# Mutational analysis of a minibinder against an Amycolatopsis helix-turn-helix protein

The starting design, a 94-residue minibinder, laid its first two helices along a long helix of its target, a helix-turn-helix protein from Amycolatopsis. All structures and outcomes described here were computed, and none was tested experimentally.

Target sequence: MARALTPRTIELIGTVQDQLNALKTQVAALTDENRRLRGATNNRKKLTRREVERIRGLAGTMSQREIAYAFDINPATVSRLIRGIYHRTTR

Starting design: NEEAEIILAILFTLYQQIIELRELASVLKKLLRNRATTRRARRKARRLLRRVKKIEKEGKKRLRELFEENEEFLRESGPLSDEIFEEFRRILRQ

Folding the sequences together gives this model.
């Protein structure tokens, strides 16, 4: 004998569909966000000398997090540039 | 048979939901395997993957229950080919 359809099964399908739709949106947004960040990040290690000088000049007026955001680079990179470790300039 | 058609519509809907969840998991796994994926995106991908896998497991359990409860009835009542039943079995084995 066939099992009668239950309201529980129908409710589950609706709940899963809502979650699936939300997940599709979230995965698409994540993929797009990562693609954009990869494009900027793939070039982040190629800071020009001028950019390095600008970062060092801003150290007294902006936080390292703000500088990292403005230049789309890792805060650790900003910290190193300010200390001179990464793009050392000798006289 | 109308009852059989309704049960099949439910089974097919669950089947499609599982397929779509597995496609999302595939996308997330590709992001996690890619060395260029940012640390932030990797963290988000792991969270989303856990949610996708949990929902898939729950959906698969329900599909299995409904399929097993109704397989004999559907074979006796419906015009379905053996290939359709084997496809349900295949997806449930995974």
């Amino acid at each position: 004998m066939a099992r009668a359809l239950t309201p529980r099964t129908i409710e589950l399908i609706g709940t899963v569909q809502d979650q699936l739709n939300a997940l599709k949106t979230q995965v698409a947004a994540l993929t797009d966000e990562n693609r954009r960040l990869r494009g900027a990040t793939n070039n982040r290690k190629k800071l020009t000398r001028r950019e390095v000088e600008r970062i060092r000049g801003l150290a007294g007026t902006m936080s390292q997090r703000e500088i990292a955001y403005a230049f789309d680079i890792n805060p650790a990179t900003v910290s190193r540039l300010i200390r001179g470790i990464y793009h050392r300039t000798t006289r | 048979n109308e009852e059989a058609e309704i049960i099949l519509a439910i089974l097919f809907t669950l089947y499609q939901q599982i397929i779509e969840l597995r496609e999302l998991a595939s996308v997330l796994k590709k992001l996690l395997r890619n060395r260029a994926t940012t640390r932030r995106a990797r963290r988000k991908a792991r969270r989303l993957l856990r949610r996708v896998k949990k929902i898939e497991k729950e959906g698969k359990k329900r599909l299995r229950e409904l399929f097993e409860e109704n397989e004999e009835f559907l074979r006796e009542s419906g015009p379905l080919s053996d290939e359709i039943f084997e496809e349900f079995r295949r997806i449930l084995r995974q």

Binder Leu14, Leu21, Leu24, Leu28, Leu31, Leu48, Val52 and Ile55 covered a hydrophobic stripe running from target Ile13 to Leu30. The loop between the two binder helices met target Asn34, Leu37 and Arg38. Each candidate was made from the best design so far, called the template.

## 1. L28Q+R51G

Binder Leu28 rested against target Val27, while Arg51 touched target Leu23 and hydrogen-bonded to Gln26. Predicted binding after L28Q+R51G was far worse than the template's. The candidate could not be placed reliably, but a polar group on the stripe and a helix-weakening glycine were both plausible causes.

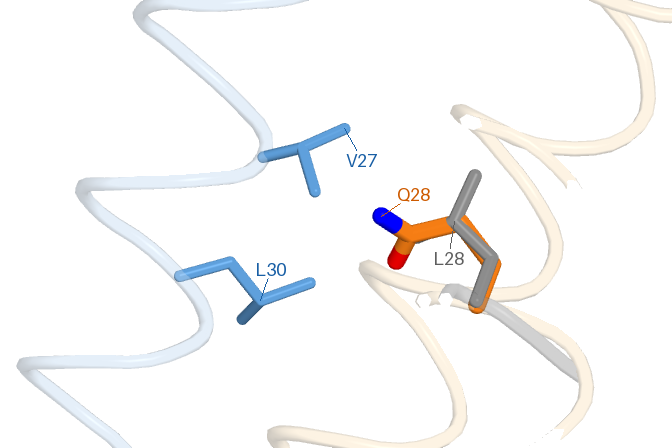
L28Q overlaid on the earlier pose, with the old side chain gray, the new one orange, and target Val27 and Leu30 blue. Throughout, dashed lines are the polar contacts of just the one model drawn; the discussion ignores those that don't recur across predictions.

## 2. I10V+I55L

Binder Ile10 contacted target Leu5 and Ile13, and Ile55 met target Val16 and Gln19. Engineered into the template, these mutations preserved modelled binding. Val10 retained only Ile13 and Leu55 kept both partners, suggesting tolerance of similar aliphatic residues.

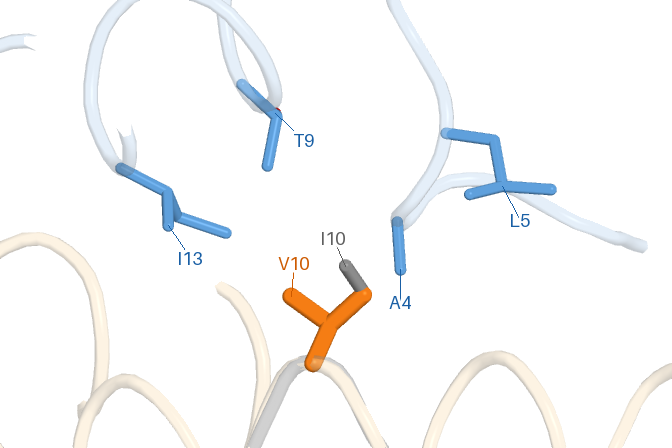
I10V in the new pose, with target Ala4, Leu5, Thr9 and Ile13.

## 3. A36R+T38A

In the binder loop, Ala36 touched target Arg38, while Thr38 contacted target Leu37 and made a backbone hydrogen bond to Asn34. Here the mutations raised predicted binding, and the candidate became the template. Ala38 kept both interactions, and Arg36 added a salt bridge to target Asp72 despite the nearby positive charge of Arg38. The longer reach may have helped, although neither mutation was tested alone.

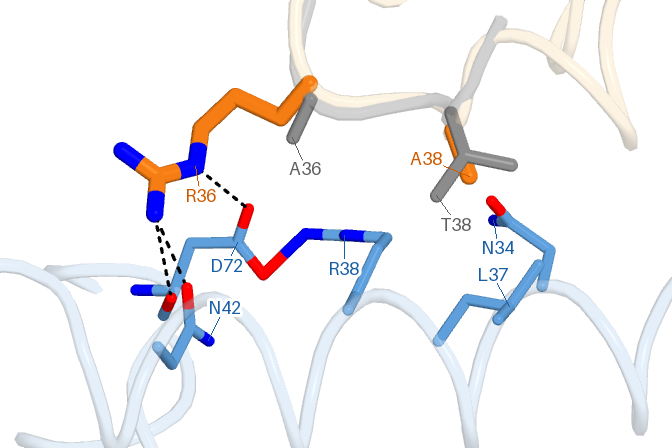
A36R+T38A in the new pose, with target Asn34, Leu37, Arg38 and Asp72.

## 4. I6A+V27T

Binder Ile6 lay against target Leu5, and binder Val27 against target Val27. The variant kept its predicted affinity. Both contacts survived, suggesting that these sites could accept a smaller and a more polar residue, respectively.

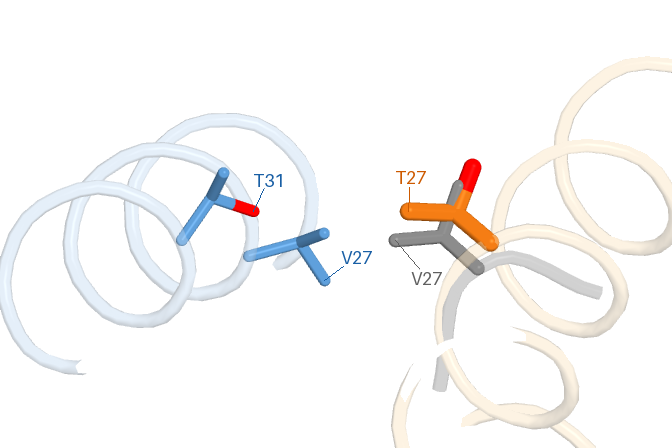
V27T beside target Val27 and Thr31.

## 5. L28N+K44Y

Binder Leu28 covered target Val27, while Lys44 touched target Leu30 and formed a salt bridge with Glu33. The change seemed to hurt predicted binding severely. Asn28 only grazed the target, and Tyr44 retained Leu30 alone. As with glutamine, an amide at position 28 probably suited the stripe poorly, though the tyrosine may have contributed.

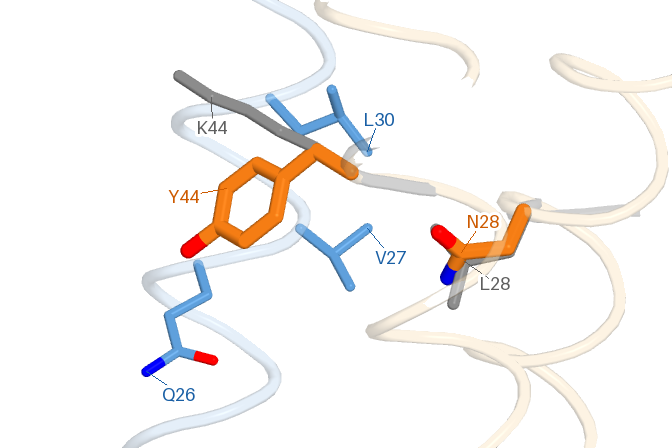
L28N+K44Y in the new pose, with target Gln26, Val27 and Leu30.

## 6. L32I+T37S+I55L

Binder Leu32 had no persistent contact, Thr37 brushed target Asn34, and Ile55 met target Val16 and Gln19. Computed binding was on par with the template's. Ile32 stayed uninvolved, Leu55 kept its partners, and Ser37 gained a hydrogen bond to target Asn34 without evident benefit.

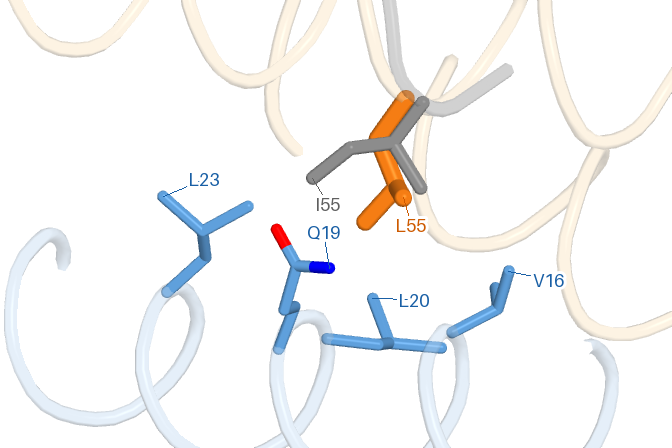
I55L among target Val16, Gln19, Leu20 and Leu23.

## 7. L31A+A38L

Binder Leu31 contacted target Leu30, and Ala38 engaged target Asn34 and Leu37. Introduced into the template, the mutations loosened modelled binding. Leu38 kept the existing loop contacts, whereas Ala31 fell short of the target, making lost hydrophobic cover the likelier cause.

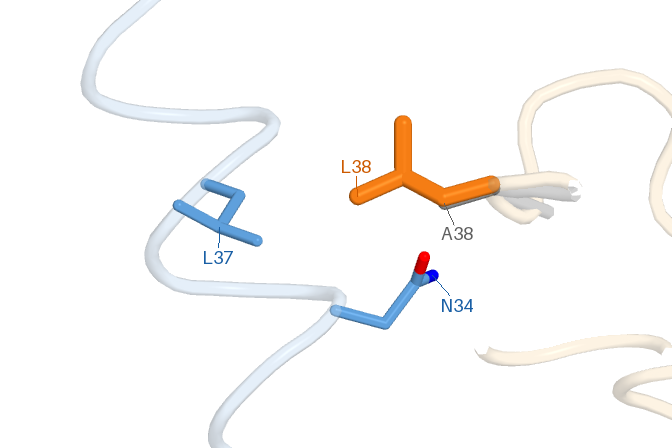
A38L in the new pose, with target Asn34 and Leu37.

## 8. A41F+R51E

Binder Ala41 sat against target Asn34, and Arg51 engaged target Leu23 and Gln26. Here the pair lowered predicted binding. Phe41 reached target Leu30, Glu33, Asn34 and Leu37, but binder Ala38 lost its contacts, and Glu51 lacked the bond to target Gln26. The ring may have displaced the loop, with the charge reversal another possible cost.

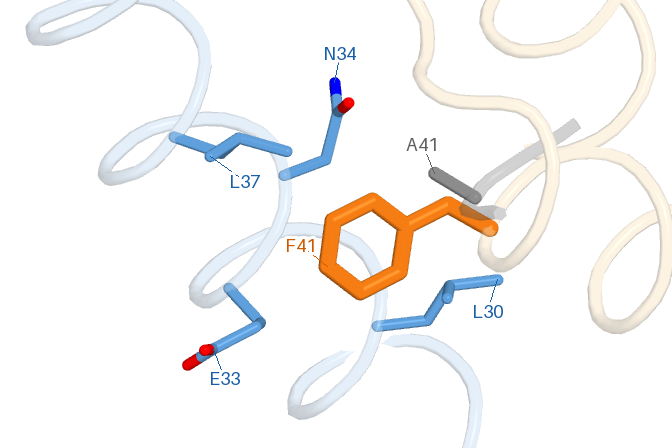
A41F against target Leu30, Glu33, Asn34 and Leu37.

## 9. E3R+K44Y

Binder Glu3 grazed target Ala2, while Lys44 engaged target Leu30 and Glu33. The variant lost predicted affinity. Arg3 remained marginal, and Tyr44 again kept Leu30 without the salt bridge. Position 44 seemed the likelier cause, through added bulk or lost charge.

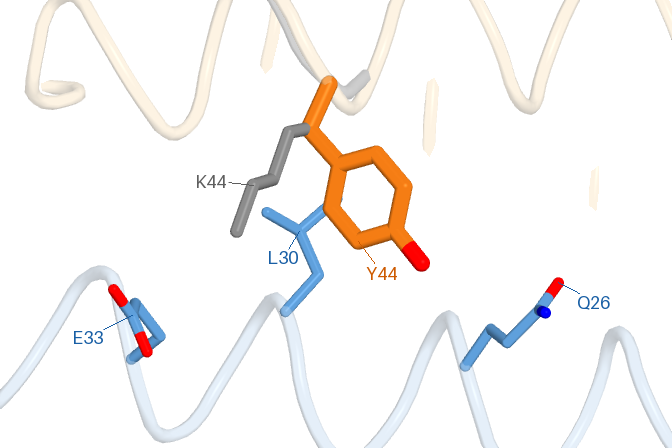
K44Y near target Gln26, Leu30 and Glu33.

## 10. E3K+L24E+R36K

Binder Glu3 brushed target Ala2, Leu24 contacted target Leu23, Lys24 and Val27, and Arg36 engaged target Arg38 and Asp72. The change appeared to harm computed binding. Lys3 made no lasting contact, Glu24 retained only target Lys24, and Lys36 lost Asp72. Charge on the stripe and a looser loop could both have contributed.

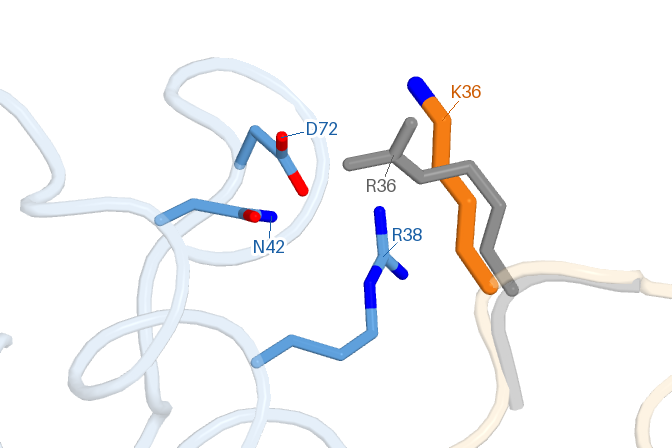
R36K near target Arg38, Asn42 and Asp72.

## 11. I7V+R36Y

Binder Ile7 touched target Ala4, and Arg36 lay against target Arg38 while pairing with Asp72. Predicted binding was level with the template's. Val7 kept its contact, while Tyr36 formed a backbone hydrogen bond with target Arg38 and spread across Ala68, Tyr69, Asp72 and Ile73. Broader packing apparently compensated for the salt bridge.

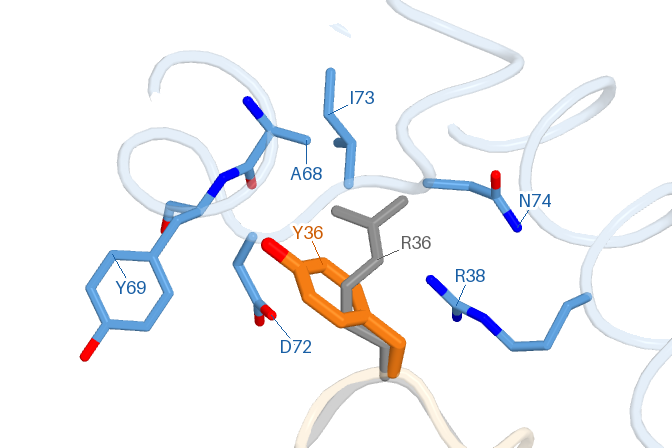
R36Y in the new pose, with target Arg38, Ala68, Tyr69, Asp72 and Ile73.

## 12. E20W+A41S+N70L

Binder Glu20 touched target Leu20 and paired with Lys24, Ala41 met target Asn34, and Asn70 skimmed the target's N-terminus. Built into the template, the mutations greatly loosened modelled binding. Trp20 touched both partners without a salt bridge, Ser41 lost Asn34, and Leu70 had no stable contact. Bulk at 20 or polarity at 41 may have disturbed the fit.

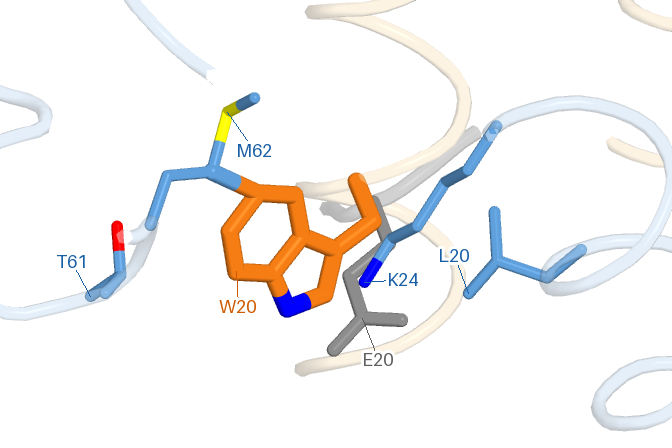
E20W in the new pose, with target Leu20, Lys24, Thr61 and Met62.

## 13. E3R+L24I

Binder Glu3 scarcely reached target Ala2, while Leu24 covered target Leu23, Lys24 and Val27. Here the mutations kept predicted binding steady. Arg3 stayed marginal and Ile24 made only light contacts, while binder Thr13 gained target Ile13. Retaining a hydrophobic residue of leucine's size may have sufficed.

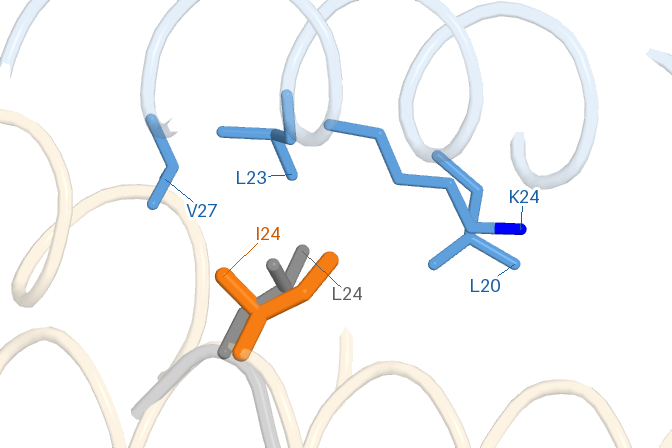
L24I among target Leu20, Leu23, Lys24 and Val27.

## 14. L31T+T37L+R51Y

Binder Leu31 met target Leu30, Thr37 grazed target Asn34, and Arg51 engaged target Leu23 and Gln26. The variant lost much predicted affinity. Binder Leu37 settled against Asn34, but Thr31 hardly reached Leu30, and Tyr51 bonded to target Gln19 instead of Gln26. The losses at 31 and 51 probably outweighed the new contacts.

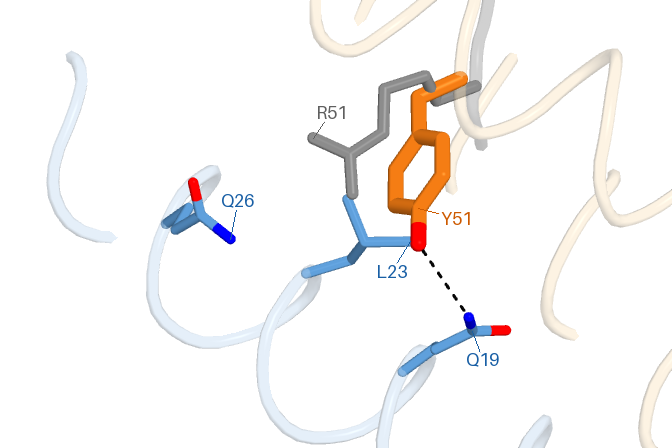
R51Y beside target Gln19, Leu23 and Gln26.

## 15. I10V+T37S+V52I

In the template, Ile10 touched target Ala4 and Ile13, Thr37 brushed target Asn34, and Val52 met target Leu23. The change seemed to help predicted binding, and the candidate became the template. Val10 retained Ala4, Ser37 hydrogen-bonded to Asn34, and Ile52 stayed on Leu23. Since I10V and T37S had appeared in neutral candidates, fuller packing by Ile52 was a plausible explanation, but no variant isolated it.

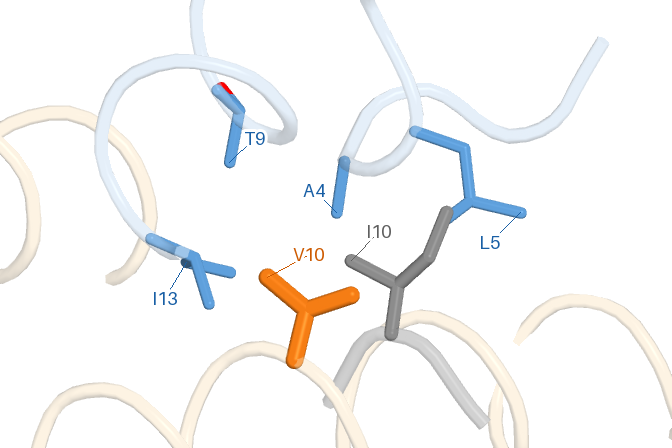
I10V near target Ala4, Leu5, Thr9 and Ile13.

## 16. E3L+L24V+V27A

Binder Glu3 now touched target Ala2, Leu24 covered target Leu23, Lys24 and Val27, and binder Val27 met that same valine. Modelled binding was worse than the template's. Leu3 lost contact, Val24 retained only target Val27, and Ala27 scarcely reached it. The shorter side chains probably left the stripe underpacked.

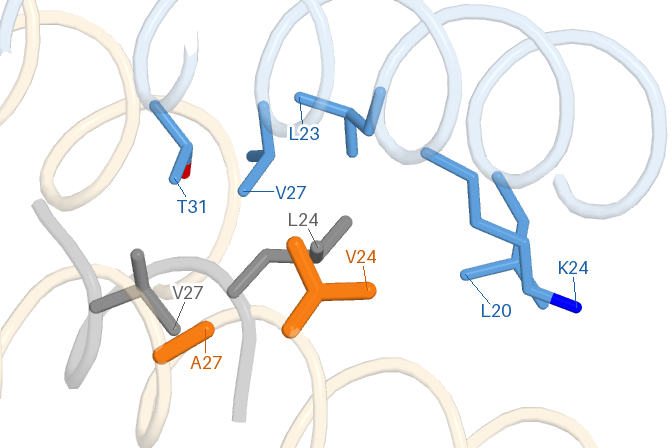
L24V+V27A facing target Leu20, Leu23, Lys24, Val27 and Thr31.

## 17. T13W+R51Y

Binder Thr13 touched target Ile13, and Arg51 hydrogen-bonded to target Gln26. Placed in the template, the mutations sharply loosened predicted binding. Trp13 reached target Ile13, Val16 and Gln17, but binder Leu14 and Gln17 lost their interactions with Ile13. Tyr51 touched target Leu23 without bonding to Gln26. Both crowding and the missing bond may have mattered.

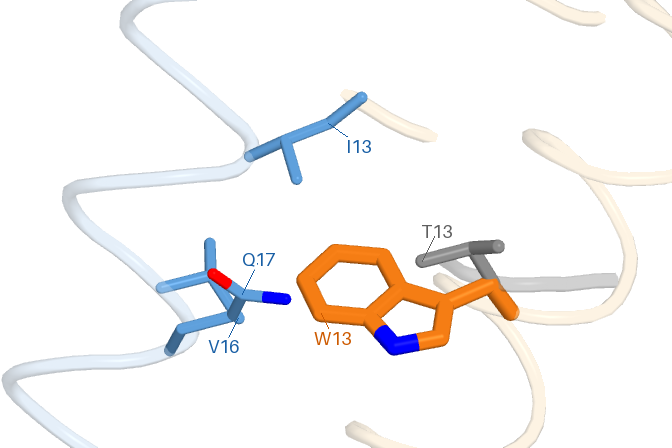
T13W against target Ile13, Val16 and Gln17.

## 18. I7A+R39K

Binder Ile7 contacted target Ala4, whereas Arg39 had no regular partner. Here the pair left computed binding steady. Ala7 only skimmed Ala4 and Lys39 remained free of the target, suggesting that both positions were peripheral.

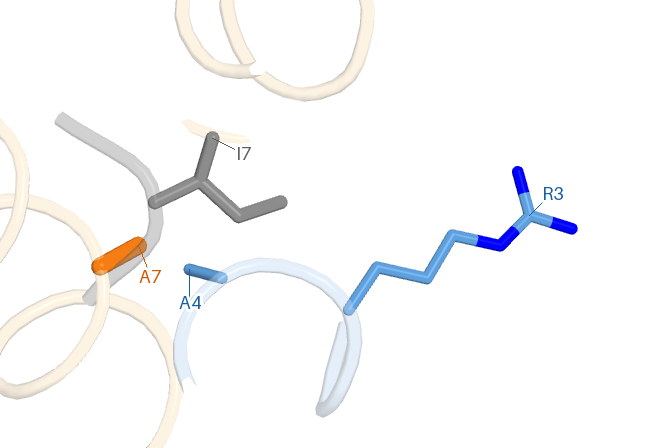
I7A beside target Arg3 and Ala4.

## 19. E20Q+K44T+I91V

Binder Glu20 and Lys44 formed salt bridges with target Lys24 and Glu33, respectively, while Ile91 lay off the interface in the third helix. The variant kept its predicted affinity. Gln20 hydrogen-bonded to Lys24, Thr44 retained only target Leu30, and Val91 stayed uninvolved. Neither bridge appeared essential, so the earlier losses with aromatic residues here more likely reflected bulk or accompanying mutations.

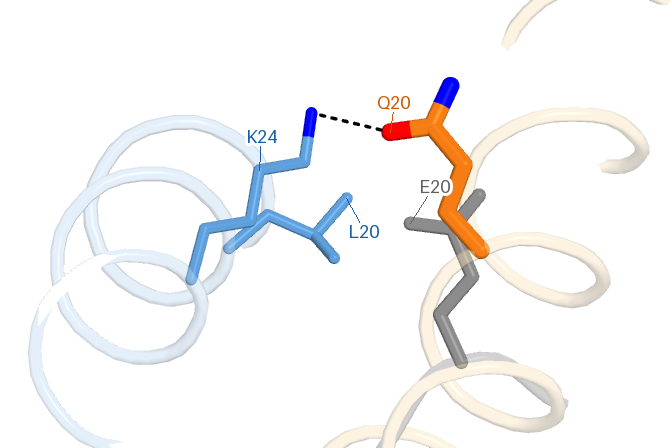
E20Q beside target Leu20 and Lys24.

## The resulting design

Candidate 15 was best overall, carrying I10V+A36R+T37S+T38A+V52I. Its interface was confidently modelled, and its predicted binding exceeded the starting design's.

Final design: NEEAEIILAVLFTLYQQIIELRELASVLKKLLRNRRSARRARRKARRLLRRIKKIEKEGKKRLRELFEENEEFLRESGPLSDEIFEEFRRILRQ

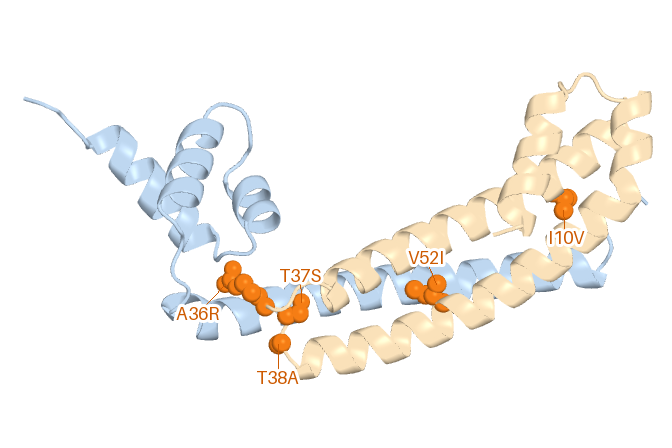
The final complex, with the target pale blue, the binder pale orange and the mutated side chains as orange spheres.

## What the target wants from a binder

The predictions favored substantial aliphatic side chains along the target's hydrophobic stripe: leucine or isoleucine at binder positions 24 and 55, leucine at 28 and 31, and possibly isoleucine at 52. Binder Leu14, Gln17, Leu21 and Leu48 also lined the interface but were never varied. In and near the loop, they favored arginine or tyrosine at 36, reaching target Asp72, and small residues at 37, 38 and 41. They also favored keeping binder Arg51 opposite target Gln26, as every candidate replacing it fared worse.

Binder positions 6, 7 and 10 tolerated smaller residues, and 20 and 44 accepted neutral polar ones. Because mutations always came in groups, individual liabilities remained inferences, but the predictions argued against polar or shortened residues at 24, 28 and 31, and against aromatic rings at 13, 20, 41, 44 and 51.